Mutating a minibinder against an archaeal PIN domain protein

One arginine stood out at this site on the target, a PIN domain-containing protein from Euryarchaeota. In the starting model, it met two acidic residues and a phenylalanine from the 70-residue minibinder.

Target sequence: MKLVLDTNILFSALIAGGKTRKLIITGNHDLHAPEYTFTELENHQDEIEKKTKLDKSDLQLLLNIILEQINITPKPEFENQLPKAEKTMGEVDPDDVPFLALALHLKADIWSDDKHFQKQGKVNVWKTPELIKHLNIK

Starting binder: MKKKVKLSEEQKRFVRELIEVLKEVDDPKDREIVLDFLDVIFEIIENGGEGFDEFIEEGKEFLRKYYENQ

Modelled complex:
């Protein structure tokens, strides 16, 4: 299945690890994120270093493992969907707009534990427990 | 809360080498093995780093065989 991850899924994989990390690394799924994801990762780098107890070089190494499993999509490829995504999510959470736009472009579902994505009806949204249950059943 | 972990240069080199194999590997069985190594390494680091160097020896054997078959 084709999934667009929100950035908090990546934070969960790095900080908490567990089933979220395993699903990304070994789940063998078509995982995508918008280029904007790098901006959010940079903005939270100090928090991630603190919570993981890893220095910058070690953290970057572990992040590289995760990112190898994810297709990062440049903004030009999905920018024609930004007006529709902005109309749908812009008042709810403007930081979610690139993720919805990419999901519309790829005809993908969204992987997110944030209830804000549940307030739109354009794409299906999977919380982590739901996704784990669905994939283990197949 | 996680324990503080600092990777040695040898440990970092080993992880980087697995990532480089992952970028180029064609055989699905070898790809699965590399991903399993990386998953276990992640778990070792999450739990404070104990056993990392012992685990590296298994990975070095895999890497040796992998490069011999290229």
């Amino acid at each position: 299945m084709k999934l667009v991850l929100d950035t908090n899924i990546l934070f969960s994989a790095l900080i908490a690890g567990g089933k979220t990390r395993k699903l990304i690394i070994t789940g063998n799924h078509d995982l995508h994120a918008p280029e904007y994801t790098f901006t959010e990762l940079e903005n939270h780098q100090d928090e991630i270093e603190k919570k993981t107890k890893l220095d910058k070089s070690d953290l970057q190494l572990l992040l590289n493992i995760i990112l190898e499993q994810i297709n990062i999509t440049p903004k030009p490829e999905f920018e024609n969907q930004l007006p529709k995504a902005e109309k749908t999510m812009g008042e709810v959470d403007p930081d979610d707009v690139p993720f919805l736009a990419l999901a519309l472009h790829l005809k993908a579902d969204i992987w997110s534990d944030d209830k804000h994505f549940q307030k739109q009806g354009k794409v299906n949204v999977w919380k982590t427990p739901e996704l784990i249950k669905h994939l283990n059943i197949k | 809360m996680k324990k503080k972990v600092k990777l040695s240069e040898e440990q970092k080199r080993f992880v980087r080498e697995l990532i480089e194999v992952l970028k180029e590997v064609d055989d699905p069985k070898d790809r699965e093995i590399v991903l399993d190594f990386l998953d276990v390494i992640f778990e070792i680091i999450e739990n404070g780093g104990e056993g990392f160097d012992e685990f590296i020896e298994e990975g070095k054997e895999f890497l040796r065989k992998y490069y011999e078959n290229q």

All structures and outcomes here were computed from predicted interfaces, with nothing measured. Each trial mutated the best binder so far, called the working design, and was compared with it.

Trial 1. p.Asp39Leu, in the binder's second helix, was expected to help and was kept. The aspartate had formed salt bridges with target Arg21 and Lys22, a backbone hydrogen bond to Arg21 and a contact with Thr26. Leucine lay against all three and reached Ile25 too. Exposed salt bridges compete with water, so covering the greasy stems of those basic residues was probably worth more.

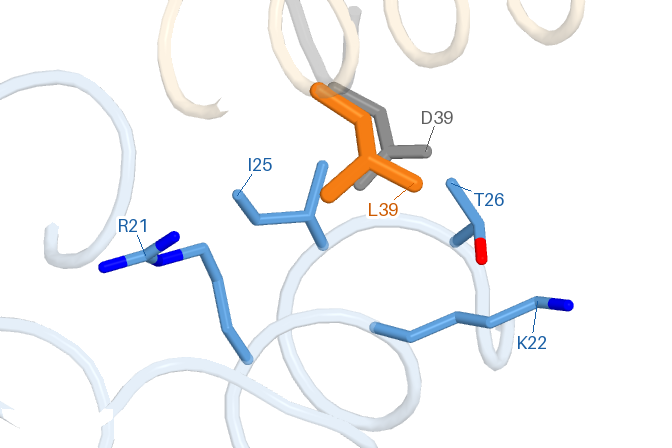
The p.Asp39Leu mutation beside target Arg21, Lys22, Ile25 and Thr26, with the old side chain gray, the new one orange and target residues blue. Dashes in these pictures mark polar contacts in a single prediction; only those that persist from model to model count as bonds in the text.

Trial 2. p.Arg31His, also in the second helix, was expected to hurt badly. Arginine had hydrogen-bonded to target Gln69, whereas histidine held no lasting contact, presumably for lack of reach. The working design kept Arg31.

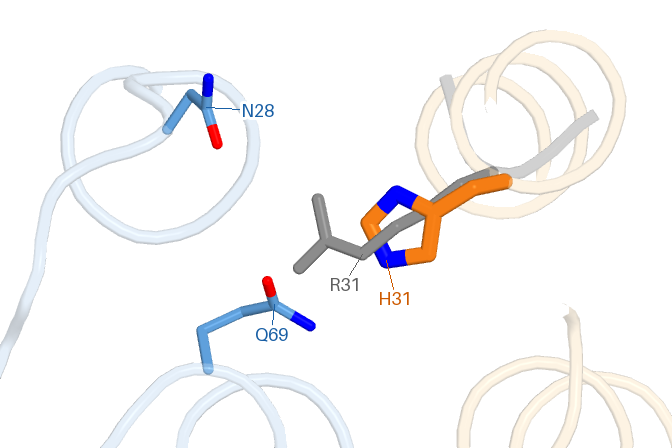
Close-up of p.Arg31His with target Asn28 and Gln69.

Trial 3. With p.Lys12Glu in the first helix, the change was expected to hurt. Lysine had a hydrogen bond to target Ser57, a salt bridge with Asp58 and a contact with Leu61. Glutamate kept none, the binder shifted, and its Leu7 lost hold of Asp58. Repulsion between the two acids was a plausible cause.

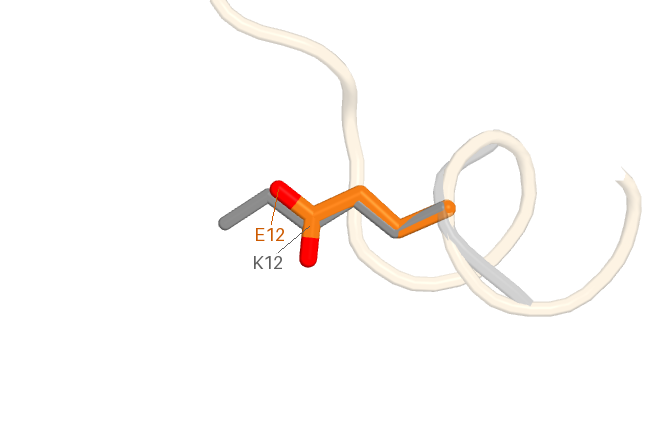
The p.Lys12Glu mutation, with the old binder laid onto the new pose and no target residue near enough to draw.

Trial 4. p.Glu46Tyr, in the second helix, was expected to hurt a great deal. Tyrosine traded the salt bridge with target Arg21 for contacts with target Ile15 and Ala16, including a hydrogen bond to that isoleucine's backbone. Binder Glu43 paired with Arg21 instead, but apparently could not replace an acid at position 46.

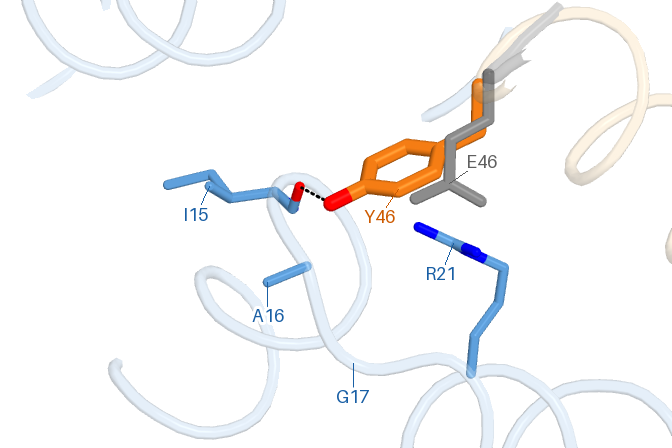
Close-up of p.Glu46Tyr with target Ile15, Ala16, Gly17 and Arg21.

Trial 5. p.Leu7Asp, in the binder's N-terminal loop, was expected to make little difference. Leucine had rested on target Asp58 and hydrogen-bonded to it through its backbone. Aspartate did neither, and the pose moved. Binder Lys12 and residue 15 lost their hydrophobic contacts, but Lys12 found target Asp55 and Phe42 gained Leu54 and Asp58, perhaps in compensation. The working design retained leucine.

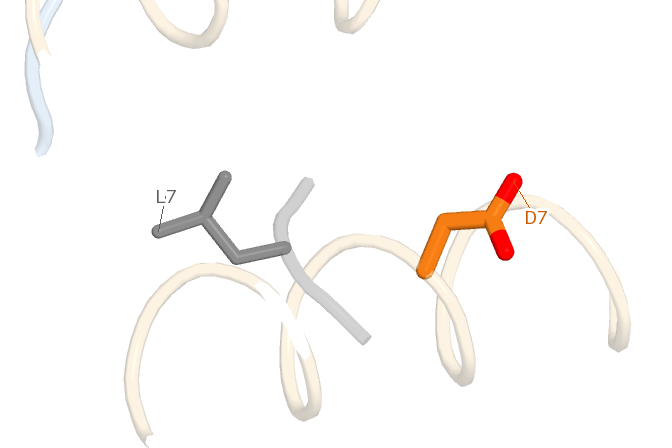
The p.Leu7Asp mutation, with the old binder overlaid on the new pose and no target residue within drawing range.

Trial 6. p.Arg16Ile, in the first helix, was expected to hurt severely. Both side chains touched target Leu61, and binder Phe42 even gained a contact with target Leu14, so the contacts did not explain the result.

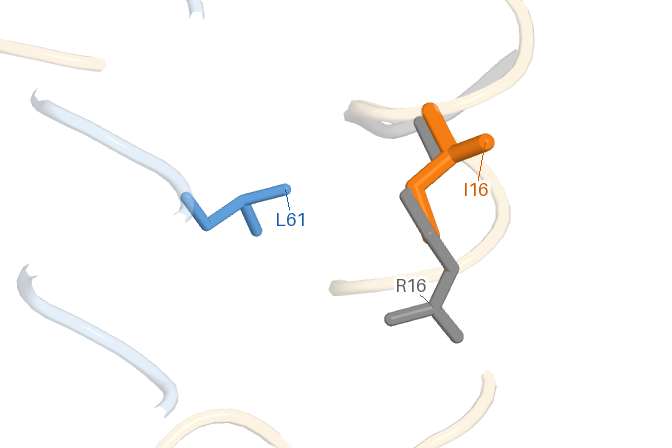
Close-up of p.Arg16Ile with target Leu61.

Trial 7. Next door, p.Val15Ile was expected to help, and it joined the working design. Like valine, isoleucine sat against target Leu61 and Ile65, and its extra carbon probably filled that hydrophobic patch better. The gain came although binder Lys12 lost its bonds to target Ser57 and Asp58, and binder Arg16 left Leu61.

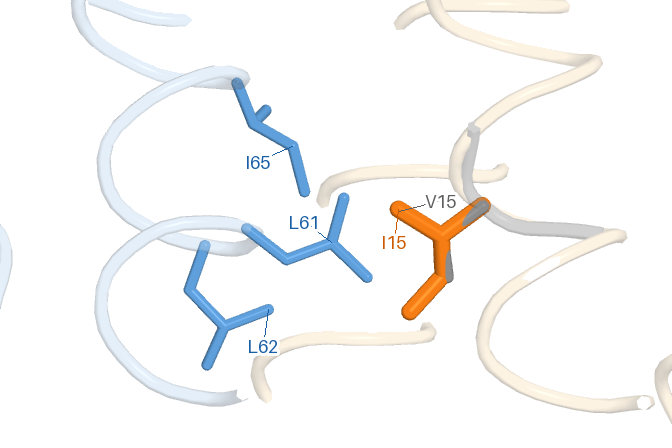
Close-up of p.Val15Ile with target Leu61, Leu62 and Ile65.

Trial 8. p.Lys3Arg/p.Lys6Thr/p.Arg31Trp, spanning the N-terminal loop and second helix, was expected to hurt badly. Position 3 merely grazed target Lys53 before and after. Thr6 gave up the salt bridge with target Asp55 and only brushed Asp58, while Trp31 replaced the hydrogen bond to Gln69 with a faint touch. Either loss could have mattered, but the trial did not separate them.

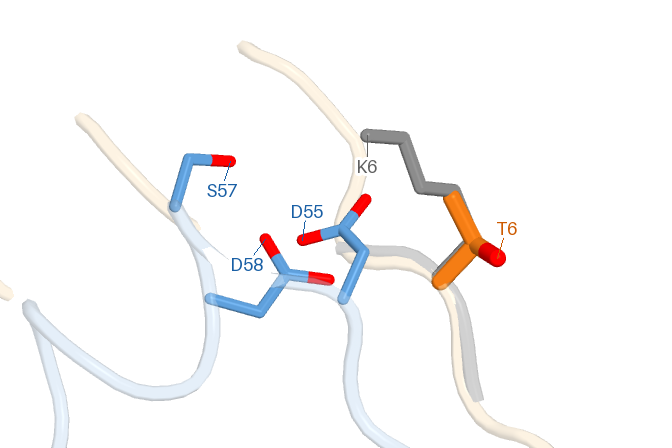
Close-up of p.Lys6Thr with target Asp55, Ser57 and Asp58.

Trial 9. In the first helix, p.Lys23Pro was expected to hurt considerably. Lysine had lain along target Glu68, which proline hardly reached, and binder Leu22 lost Glu68 too. Proline cannot donate a backbone hydrogen bond, so it may have distorted this stretch of helix.

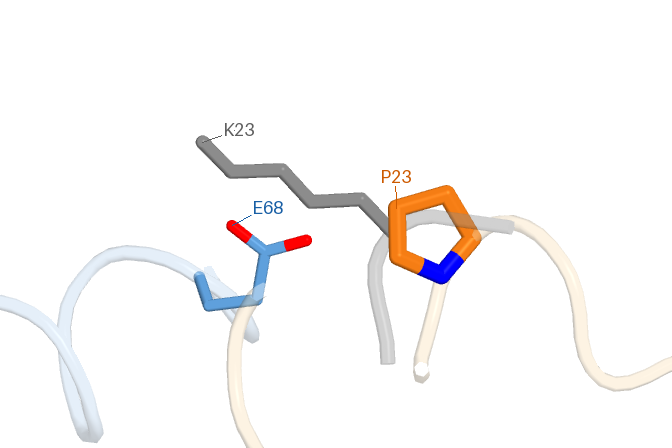
Close-up of p.Lys23Pro with target Glu68.

Trial 10. p.Leu22Tyr, one position earlier, was expected to hurt. Tyrosine preserved the contact with target Glu68 and both touched and hydrogen-bonded to Gln69. Those additions did not account for the outcome, though the larger ring may have fitted awkwardly.

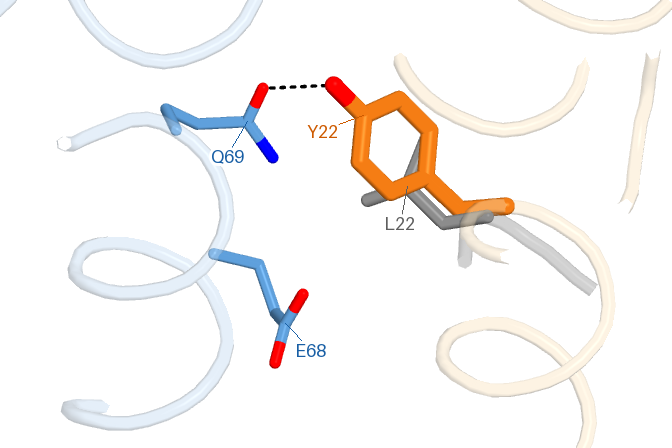
Close-up of p.Leu22Tyr with target Glu68 and Gln69.

Trial 11. Back in the N-terminal loop, p.Leu7Lys was expected to hurt a lot. Lysine stayed against target Asp58 but swapped the backbone hydrogen bond for a salt bridge. Meanwhile, binder Lys6 lost target Asp55, Lys12 lost Leu61, and binder Ile15 lost Ile65. The new charge pair seemed to come at the expense of the surrounding fit.

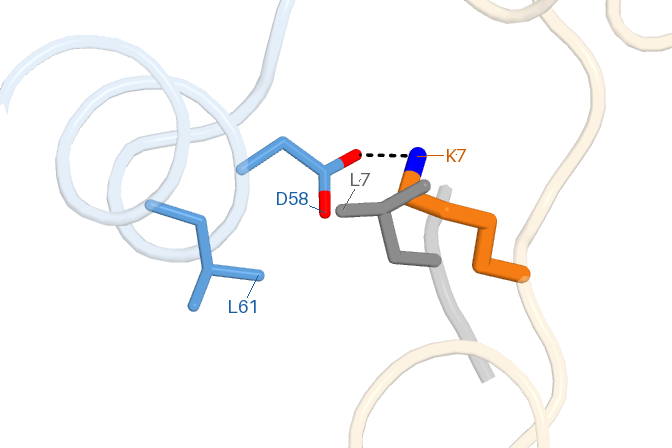
Close-up of p.Leu7Lys with target Asp58 and Leu61.

Trial 12. The neighbouring loop mutation p.Lys6Ile was expected to hurt. The salt bridge with target Asp55 disappeared, leaving isoleucine just skimming Asp58. With no other contact changing, this suggested that a positive charge here suited the target's acidic patch.

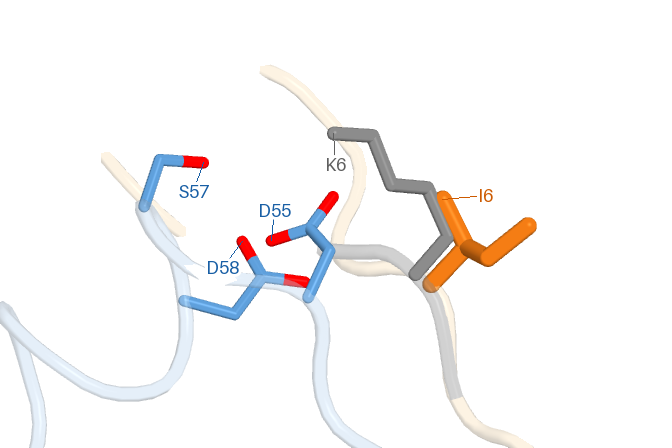
Close-up of p.Lys6Ile with target Asp55, Ser57 and Asp58.

Trial 13. p.Leu7His was expected to hurt heavily. Histidine hydrogen-bonded to target Asp58, but leucine's packing and backbone bond were gone. Binder Lys6 lost target Asp55, and the distant binder Leu22 and Lys23 came off Glu68, so the disturbance apparently spread across the interface.

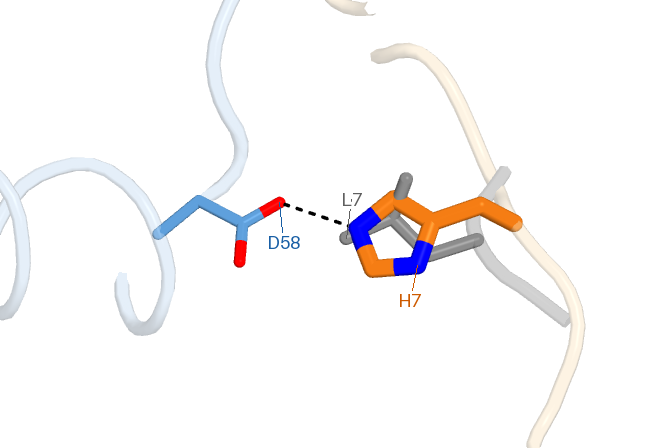
The p.Leu7His mutation beside target Asp58, with the old binder laid onto the new pose.

Trial 14. For p.Lys12Tyr, the change was expected to hurt greatly. Tyrosine kept the contact with target Leu61 and added hydrogen bonds to Ser57 and Asp58. However, binder Leu7 lost its backbone bond to Asp58, Lys6 lost Asp55, and binder Ile15 lost Ile65. The ring may have displaced the loop from its partners.

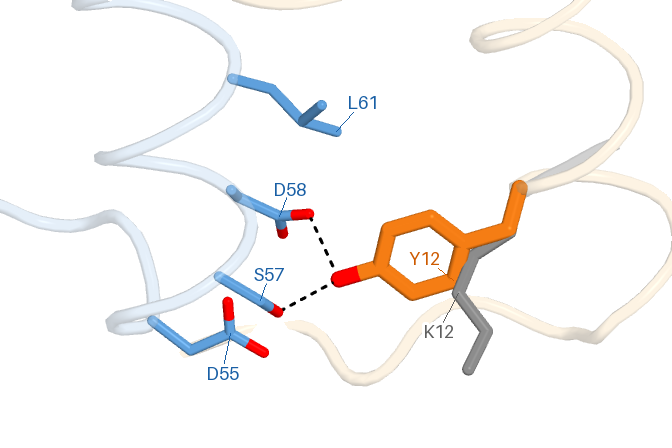
The p.Lys12Tyr mutation among target Asp55, Ser57, Asp58 and Leu61, with the old binder overlaid on the new pose.

Trial 15. p.Leu7Tyr was expected to hurt severely. Leucine had been seated on target Asp58, but with tyrosine the binder could not be placed reliably, so no new contacts could be trusted. Alongside lysine and histidine, this hinted that longer or ring-shaped side chains fitted poorly here, whereas the compact aspartate had been tolerated through a shift in pose.

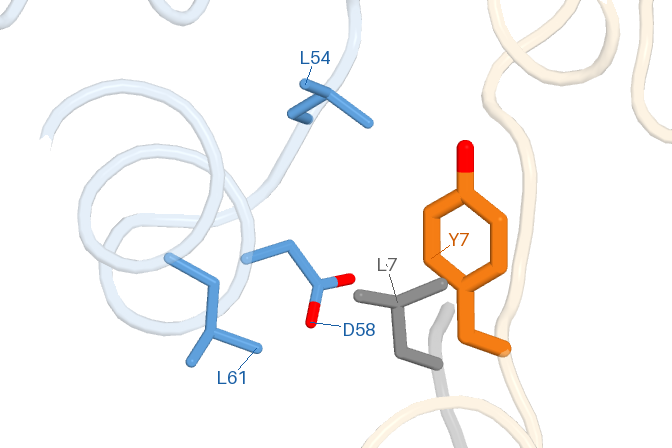
Close-up of p.Leu7Tyr with target Leu54, Asp58 and Leu61.

Trial 16. Together, p.Asp26Glu/p.Leu38Phe/p.Ile45Val were expected to help, and all three entered the working design. Loop position 26 had no persistent target contact either way. In the second helix, Phe38 took over leucine's contact with target Ile65, while Val45 only grazed Leu54 and Leu62, where isoleucine had leaned on Leu62. Binder Leu39 also regained target Thr26. Better hydrophobic packing was plausible, but no single mutation could be credited.

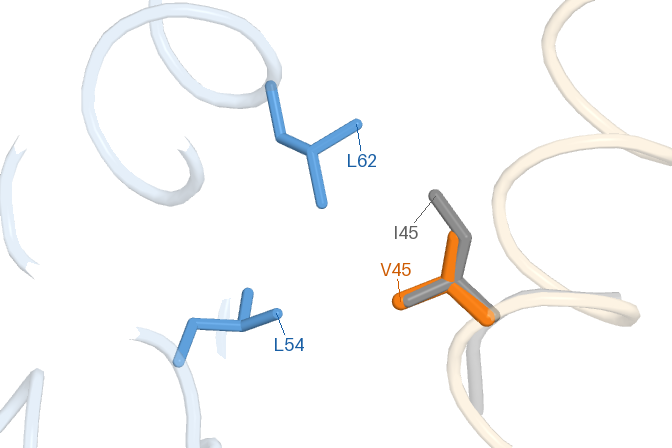
Close-up of p.Ile45Val with target Leu54 and Leu62.

Trial 17. p.Leu35Ala, in the second helix, was expected neither to help nor to hurt appreciably, and leucine stayed. Alanine still touched target Ile25 and Thr26. Binder Phe38 gained Ile25 and binder Ile19 gained Asn64, perhaps offsetting the lost bulk.

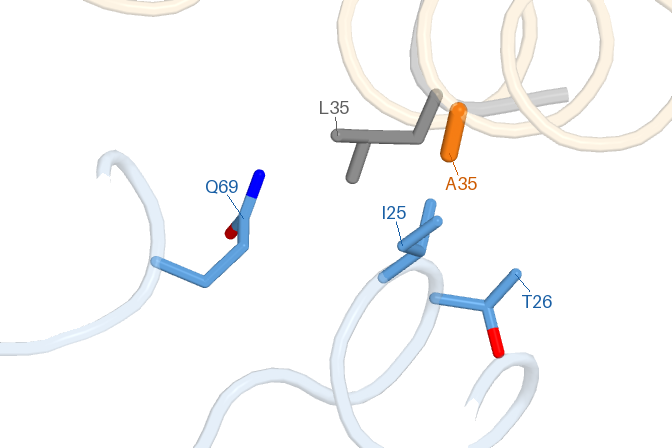
Close-up of p.Leu35Ala with target Ile25, Thr26 and Gln69.

Trial 18. p.Val5Leu/p.Leu7His/p.Phe42Trp was expected to hurt badly. In the loop, position 5 lost its backbone-to-backbone hydrogen bond with target Lys53, and position 7 lost Asp58. In the second helix, Trp42 kept phenylalanine's contacts with target Arg21, Ile25, Leu62 and Ile66, but not Ile65. Binder Lys6, Lys12 and Ile15 also lost contacts. Since p.Leu7His alone had been very damaging, the other two mutations could not be judged.

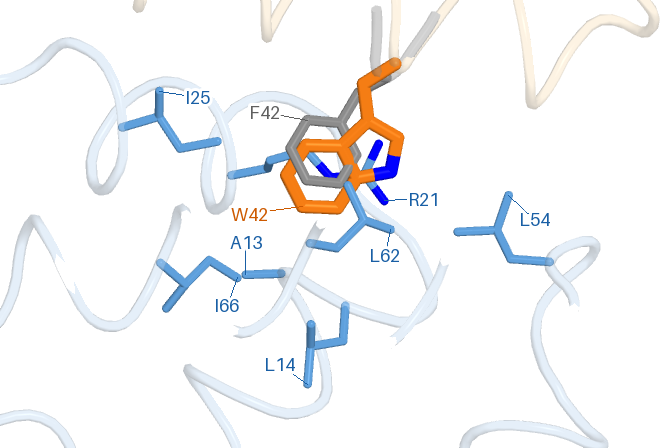
Close-up of p.Phe42Trp with target residues including Arg21, Ile25, Leu62 and Ile66.

The best design came from trial 16 and carried p.Val15Ile/p.Asp26Glu/p.Leu38Phe/p.Asp39Leu/p.Ile45Val. It was predicted to be far better than the start, with a confidently modelled interface.

Final binder: MKKKVKLSEEQKRFIRELIEVLKEVEDPKDREIVLDFFLVIFEIVENGGEGFDEFIEEGKEFLRKYYENQ

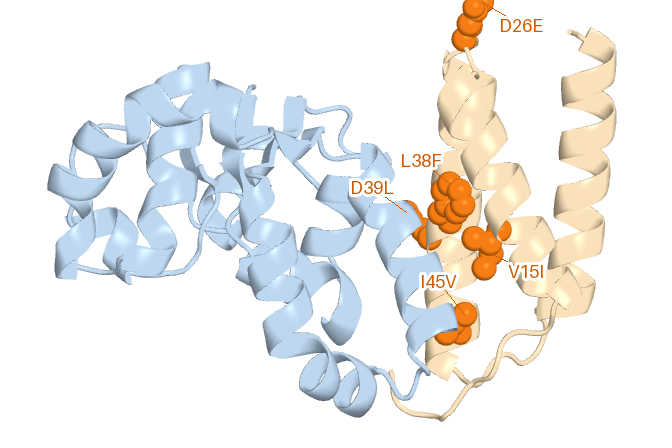
The final complex, with the target pale blue, the binder pale orange and side chains that differ from the start as orange spheres.

For this target, the predictions favored a hydrophobic centre with specific polar partners around it. Binder Ile15, Ile19, Phe38 and Phe42 covered the target helix bearing Leu61, Leu62, Ile65 and Ile66. Beside target Arg21, Lys22 and Ile25, leucine outdid aspartate at binder position 39, while position 35 tolerated alanine. Around the edge, the preferred binder residues were Glu46 for target Arg21, Arg31 for Gln69, Lys6 for Asp55, Lys12 for Asp58, and Leu22 and Lys23 along Glu68. Leu7 kept the loop's backbone bonded to target Asp58, and Arg16 beat isoleucine for unclear reasons.

The predictions argued against long or aromatic side chains at binder position 7, an acid at 12, proline at 23, and tyrosine at 12, 22 or 46. A new hydrogen bond or salt bridge was no guarantee of improvement, especially when neighbouring residues lost their own contacts.